Reading a nanobody interface on a helix-turn-helix protein

The binder covers a mostly helical surface of a helix-turn-helix type 11 domain-containing protein from Aliarcobacter cryaerophilus. One helix rich in charged side chains runs through the site, with strand residues on one side and another helix and a loop on the other. The binder is a nanobody, numbered sequentially along its chain rather than by an antibody scheme.

Target sequence: MEHDKLATRLSLIIYKLNQGERLTIESLAHEFGVSRRTIERDMARFSYFDIKKEGKEFFLDEIAVGKLNFDDIKNFAIFSGIKSLFPSLTNQFLK

Starting nanobody: QVQLVQSGGGLVQAGGSLRLSCAASVRLSNLLAMGWYRQAPGKQRELVADIFPYGIINYADSGKGRFTISRDNAKNTVYLQMNRLKPEDTAVYYCHAESFDIDGGGAWGQGTQVTVSS

Modelled complex:
Amino acid sequence: MEHDKLATRLSLIIYKLNQGERLTIESLAHEFGVSRRTIERDMARFSYFDIKKEGKEFFLDEIAVGKLNFDDIKNFAIFSGIKSLFPSLTNQFLK
Amino acid sequence: QVQLVQSGGGLVQAGGSLRLSCAASVRLSNLLAMGWYRQAPGKQRELVADIFPYGIINYADSGKGRFTISRDNAKNTVYLQMNRLKPEDTAVYYCHAESFDIDGGGAWGQGTQVTVSS
């Protein structure tokens, strides 16, 4: 399903951010084989998290790195309008 | 459910300027993106500019350097400043808002005519 592809991509981006990676729209678009606009939409969804932007780089607030938990992912899904994907997103994130 | 109300169109001579406004019925932070599209007679509706969180802005080539998209969060309003207008810019301009809901659609404003006379 198209929702499964979205959930997988969002989960992998959240995973990278929670590992402390600094990401760019360009690198993510290349990695996932999607348009820049697709990644721009993804990053808009992550406005729920305290994502910082420095130049072209996005990264999770230093105090939040490694600390995202189940409730954080649930609240993200509700805020981002993707609550129907919640079980799938949680499983992929925790892997 | 999001309502978008447009204003600011009209008739202008080539080389002139117009500012289009689009007021949303919700806070702009509750929207994934907002943008401006236009449609000339016999043509497909095309993106003019859009704005995303984090200050990310995209412009179509046709208006790049002449058009500026901006937003005022306090007024829940997005603007399109159009300078050095050309007759080729004549079209109905539509405001568009994209929601976060993956099962929901976007919302469109009612459209406003922009006519640029030579």

All structures and binding outcomes here are computed, and none has been measured. Each round mutates the binder, starting from the best design so far.

1. How does Phe52Met stack up against the starting design, where this CDR2 ring rests on target Glu40 and Arg41? Predicted binding is roughly level, and the mutation is not kept. Methionine holds both contacts and adds target Ala44, but binder Leu32, Ile56 and Glu98 each lose some packing, which may cancel the gain.

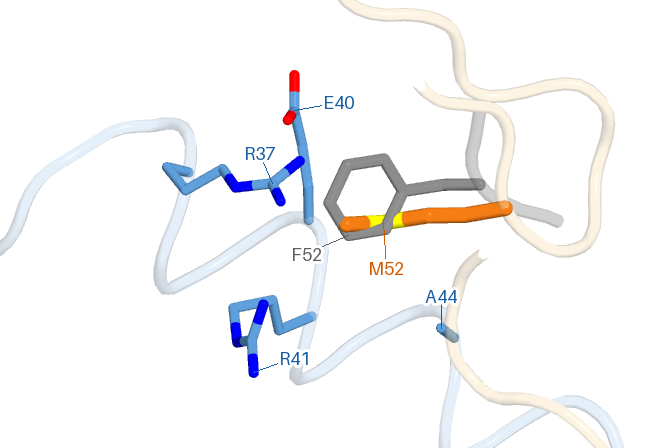
Phe52Met beside target Arg37, Glu40, Arg41 and Ala44, with the old side chain gray, the new one orange and target residues blue. The close-ups each come from a single predicted structure, whose polar contacts are dashed; some don't hold up in repeat predictions, and the text doesn't count them.

2. What does Asn58Ala/Glu98Asp do to binding, given that Asn58 in CDR2 hydrogen-bonds to target Glu40 and Glu98 in CDR3 forms a salt bridge with target Arg41? It is predicted to impair binding, and no reliable pose emerges. Alanine cannot make the side-chain hydrogen bond, and the shorter aspartate may struggle to reach the arginine. Either could be responsible.

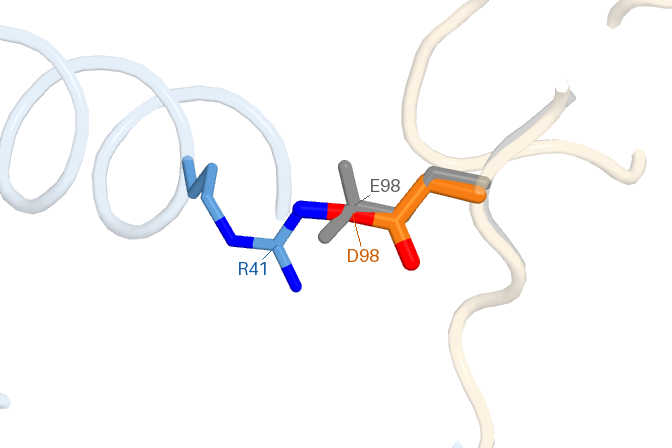
Glu98Asp with target Arg41.

3. Is Pro53Ile, at a CDR2 residue lying against target Ala44, harmful or helpful? Very harmful, the prediction suggests, and the binder can no longer be placed with confidence. Proline is compact and restricts the backbone, so a branched isoleucine may crowd the target helix or let the loop change shape.

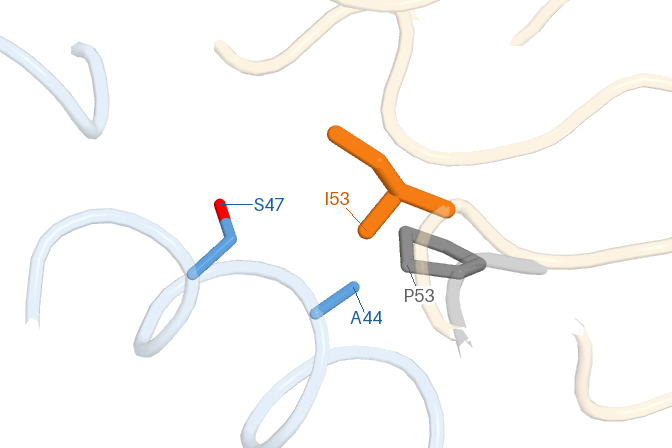
Pro53Ile near target Ala44 and Ser47.

4. Does Leu32Arg/Asn58Phe tend to improve or spoil binding, when Leu32 in CDR1 sits against target Arg41, Ala44 and Arg45, and Asn58 bonds to target Glu40? It spoils predicted binding badly, leaving the pose uncertain. A positive charge beside two target arginines could be repelled, while phenylalanine offers the glutamate no hydrogen bond. The two effects cannot be separated.

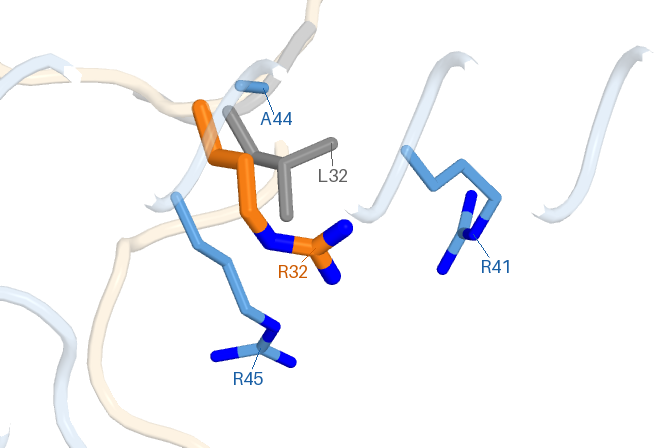
Leu32Arg with target Arg41, Ala44 and Arg45.

5. Where does Ile56Tyr land, replacing a CDR2 side chain that touches target Ile25 and Glu40? Below the best design so far in predicted binding, with no dependable pose. The long, hydroxyl-tipped ring may fit poorly where a smaller aliphatic group sits.

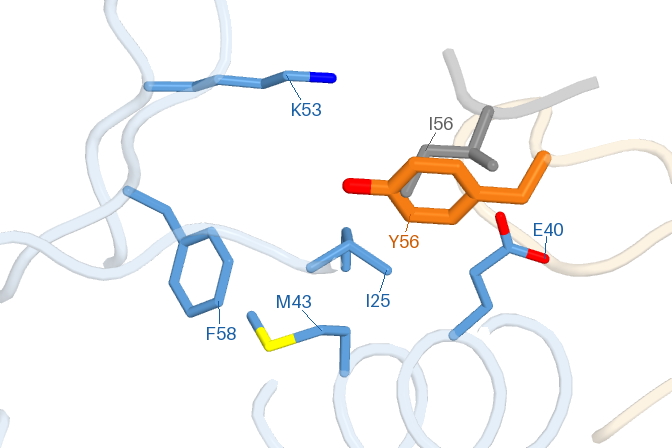
Ile56Tyr among target Ile25, Glu40, Met43, Lys53 and Phe58.

6. How does Pro53Phe/Phe100Ser/Ile102Gln compare? Pro53 meets target Ala44; in CDR3, Phe100 covers target Arg45 and Ser80, and Ile102 contacts target His3, Ile82 and Leu85. The variant is predicted to fall far behind, and its placement is unresolved. Making two hydrophobic residues polar probably costs packing, but the ring at 53 could also explain the loss.

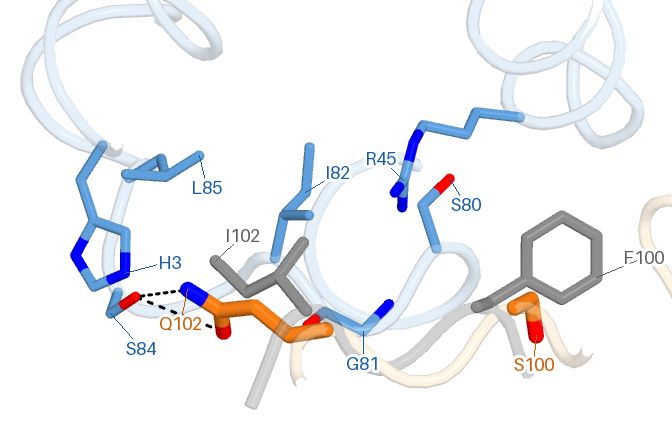
Phe100Ser and Ile102Gln near target His3, Arg45, Ser80, Ile82 and Leu85.

7. What is the effect of Asp50Val/Tyr54Leu in CDR2, where Asp50 pairs with target Arg37 and Tyr54 nestles among target Ser47, Ile51, Lys53 and Phe58? Predicted binding is severely impaired, with no trustworthy model of the complex. Valine cannot form a salt bridge, and leucine offers less flat surface than a ring, so both are plausible causes.

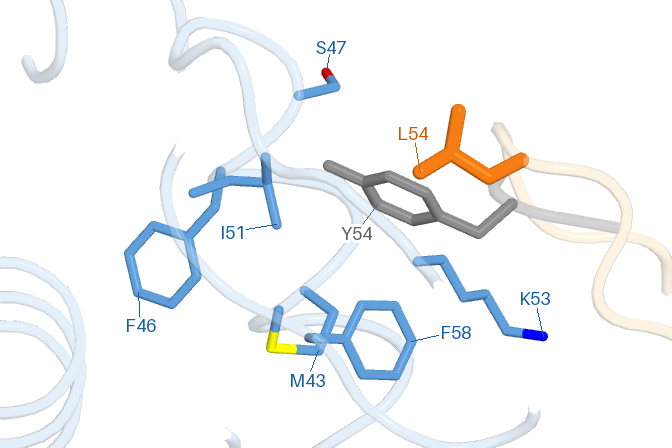
Tyr54Leu, laid onto the earlier design's pose, among target Ser47, Ile51, Lys53 and Phe58.

8. Does Leu32Glu/Pro53Asn/Phe100Tyr help or harm, changing three residues that together cover target Arg41, Ala44, Arg45 and Ser80? It appears to harm predicted binding greatly, and no clear pose is found. Glutamate might seem suited to the arginines, but their carbon stems and the alanine may prefer nonpolar cover. Losing the proline or adding the hydroxyl could matter too.

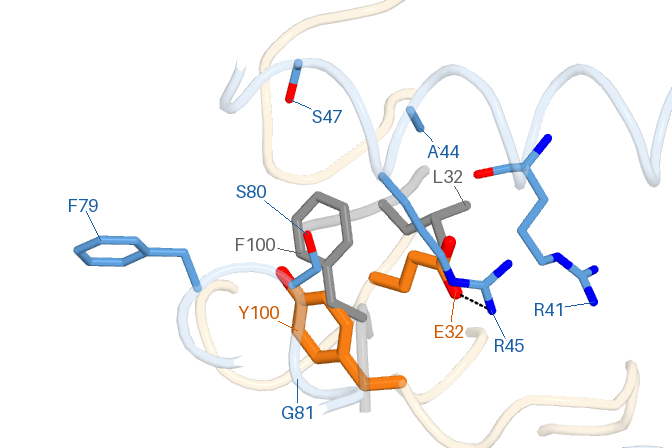
Leu32Glu and Phe100Tyr beside target Arg41, Ala44, Arg45 and Ser80.

9. Is Phe100Trp likely to improve or spoil binding, where Phe100 leans on target Arg45 and Ser80 and hydrogen-bonds to that arginine through its backbone? It tends to spoil it in the prediction. Tryptophan keeps these interactions and adds target Ala44, so the contacts do not explain the decline. The larger ring may fit awkwardly.

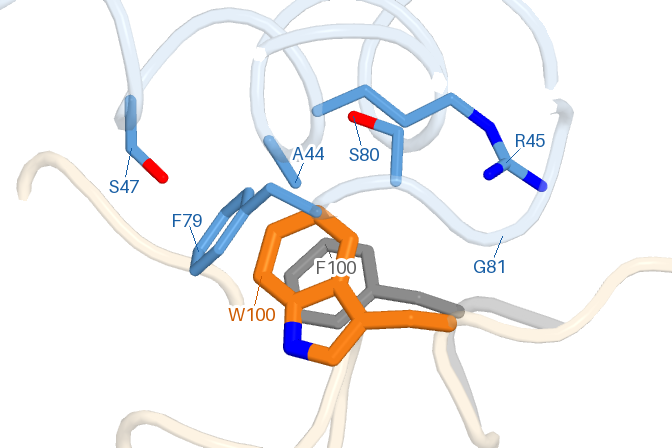
Phe100Trp with target Ala44, Arg45 and Ser80.

10. Where does Asp50Gln/Asn58Ala fall, altering the binder's partners for target Arg37 and Glu40? Far below the best design so far in predicted binding, without a credible pose. Glutamine is polar but uncharged, and alanine is nonpolar. Both variants lacking Asp50 fare very poorly, which hints that its charge matters, though each carries a second mutation.

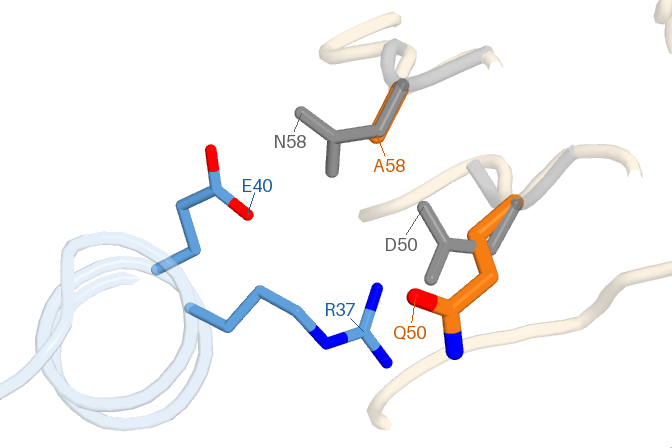
Asp50Gln and Asn58Ala, laid onto the earlier design's pose, with target Arg37 and Glu40.

11. How does Pro53Phe/Asp101Leu measure up, with Pro53 against target Ala44 and Asp101 in CDR3 only grazing target Gly81? It is predicted to trail by a wide margin, and its pose is undetermined. Every replacement of Pro53 has accompanied a large drop, making it the likelier cause, although leucine at 101 may contribute.

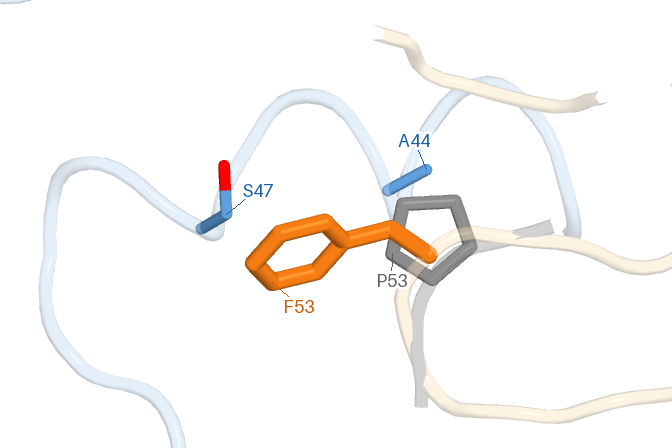
Pro53Phe near target Ala44 and Ser47.

12. What does Phe100Met do, at the position covering target Arg45 and Ser80? It enhances predicted binding and becomes the best design so far. Methionine retains the backbone hydrogen bond to Arg45 and packs against target Phe79 and Ser80. Binder Glu98 also gains a salt bridge to target Arg37 while losing packing on Arg41. Since tryptophan does worse here, a slim, flexible chain seems to fit better than extra bulk.

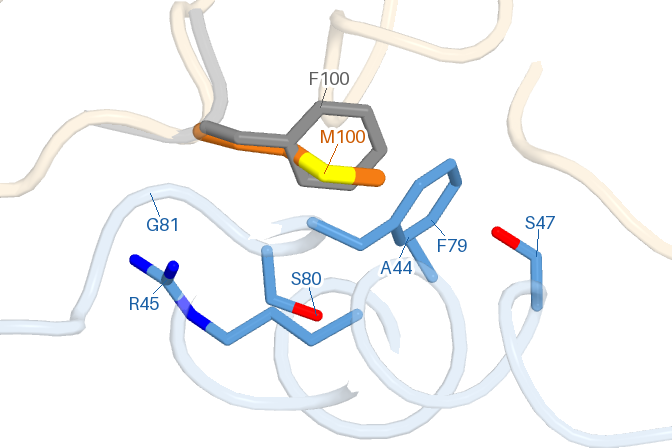
Phe100Met beside target Arg45, Phe79 and Ser80.

13. Is Tyr54Phe/Asn58His/Gly104Ile harmful or helpful? In the current model, Tyr54 lies among target Ser47, Ile51, Lys53 and Phe58 and hydrogen-bonds to the backbone of target Phe46. Asn58 bonds to target Glu40, and Gly104 in CDR3 has no lasting contact. The combination is predicted to help, and all three carry forward. Phe54 stays against Ser47, Ile51 and Phe58, and His58 preserves the bond to Glu40, while Ile104 makes no stable contact and binder Ile56 loses target Ile25. The tyrosine hydroxyl looks dispensable, but the contacts do not reveal which mutation brings the gain.

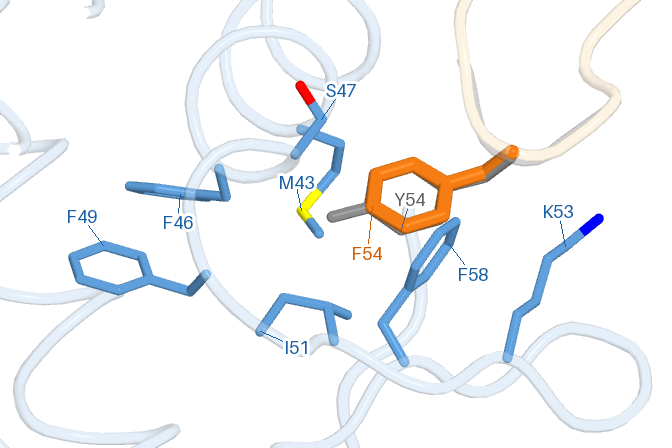
Tyr54Phe among target Phe46, Ser47, Ile51, Lys53 and Phe58.

14. Does Ala33Val, at a CDR1 position with no regular target contact, improve or spoil binding? It improves predicted binding and is kept. Valine only brushes target Arg37, which explains little. It may fill space between the binder's loops and steady them.

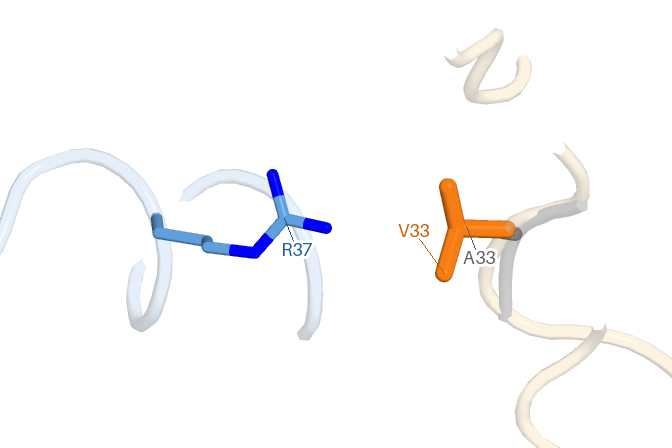
Ala33Val with target Arg37.

15. Where does Phe52Met/Asp101Asn land, now that Phe52 lies across target Arg37, Glu40 and Arg41 and Asp101 rests on target Gly81? Above the best design so far in predicted binding, so both are retained. Met52 adds target Ala44, while Asn101 hydrogen-bonds to the backbone of target Phe79 and packs on Ser80. Binder Leu32 and Phe54 gain packing, although His58 loses its hydrogen bond and Met100 and Ile102 each give up an interaction. An amide can donate a hydrogen bond to a backbone carbonyl, which a charged aspartate cannot. Phe52Met alone was neutral in round 1, pointing toward Asn101, but the surrounding design has since changed.

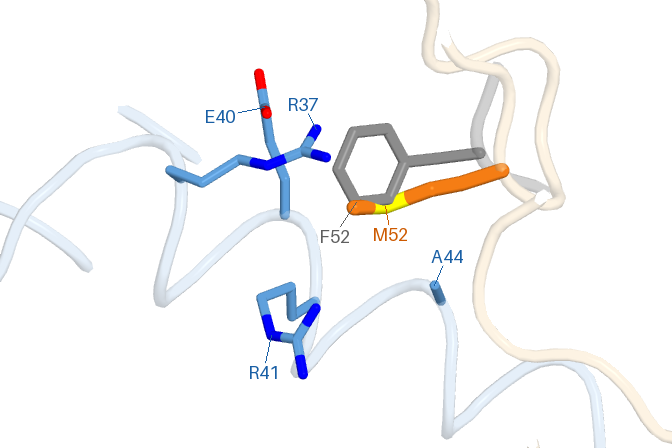
Phe52Met beside target Arg37, Glu40, Arg41 and Ala44.

16. How does Asn101Trp stack up, replacing the amide that bonds to the backbone of target Phe79 and touches Ser80? It is predicted to be far behind, so asparagine stays. Tryptophan packs on Phe79 but loses the hydrogen bond and the Ser80 contact, suggesting that a small polar group suits this spot better than a broad ring.

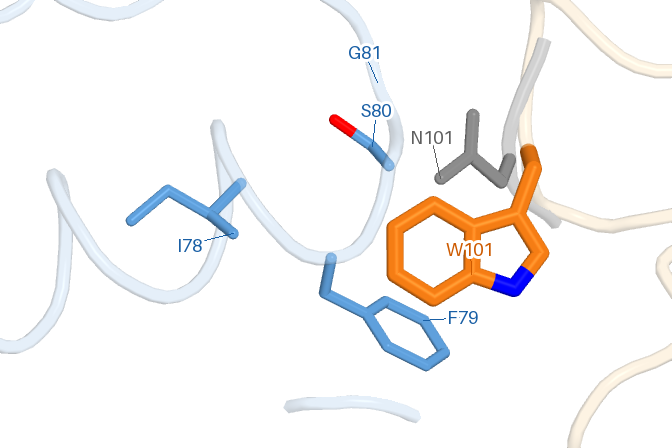
Asn101Trp near target Ile78, Phe79, Ser80 and Gly81.

The best design overall comes from round 15 and carries Ala33Val/Phe52Met/Tyr54Phe/Asn58His/Phe100Met/Asp101Asn/Gly104Ile. It is predicted to bind far better than the starting nanobody, with a confidently modelled interface.

Final nanobody: QVQLVQSGGGLVQAGGSLRLSCAASVRLSNLLVMGWYRQAPGKQRELVADIMPFGIIHYADSGKGRFTISRDNAKNTVYLQMNRLKPEDTAVYYCHAESMNIDIGGAWGQGTQVTVSS

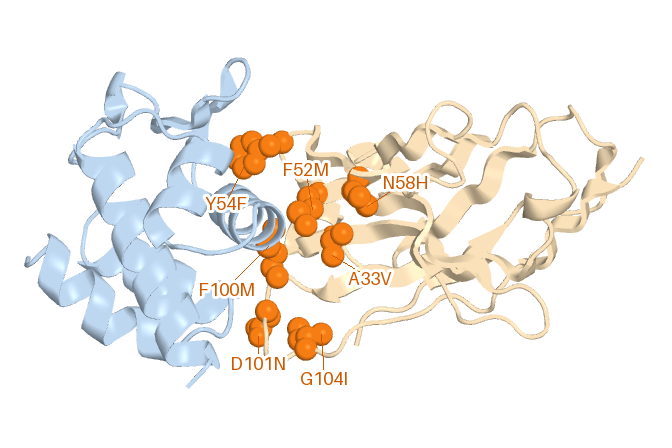
The final complex, with the target pale blue, the binder pale orange and side chains that differ from the start as orange spheres.

Along the target's charged helix, the predictions favor acidic partners for Arg37 and Arg41, supplied by binder Asp50 and Glu98. They also favor nonpolar cover for Ala44 and the stems of its neighbors, from binder Leu32, Met52, Pro53 and Ile56, with Val33 at the margin. Toward the strands, binder Phe54 sets an aromatic ring among target Met43, Phe46, Ile51, Lys53 and Phe58.

At the other end of the site, the predictions favor a flexible hydrophobic chain at binder position 100 for target Arg45 and Phe79, and a small amide at 101 for the Phe79 backbone. Binder Ile102 supplies packing against target His3 and Ile82.

The clearest changes to avoid, each unfavorable alone in the predictions, are isoleucine in place of Pro53, tyrosine at 56 and tryptophan at 100 or 101. Charging position 32, removing the acid at 50, shortening the one at 98 or making 102 polar also looks risky, though that evidence comes only from combined mutations.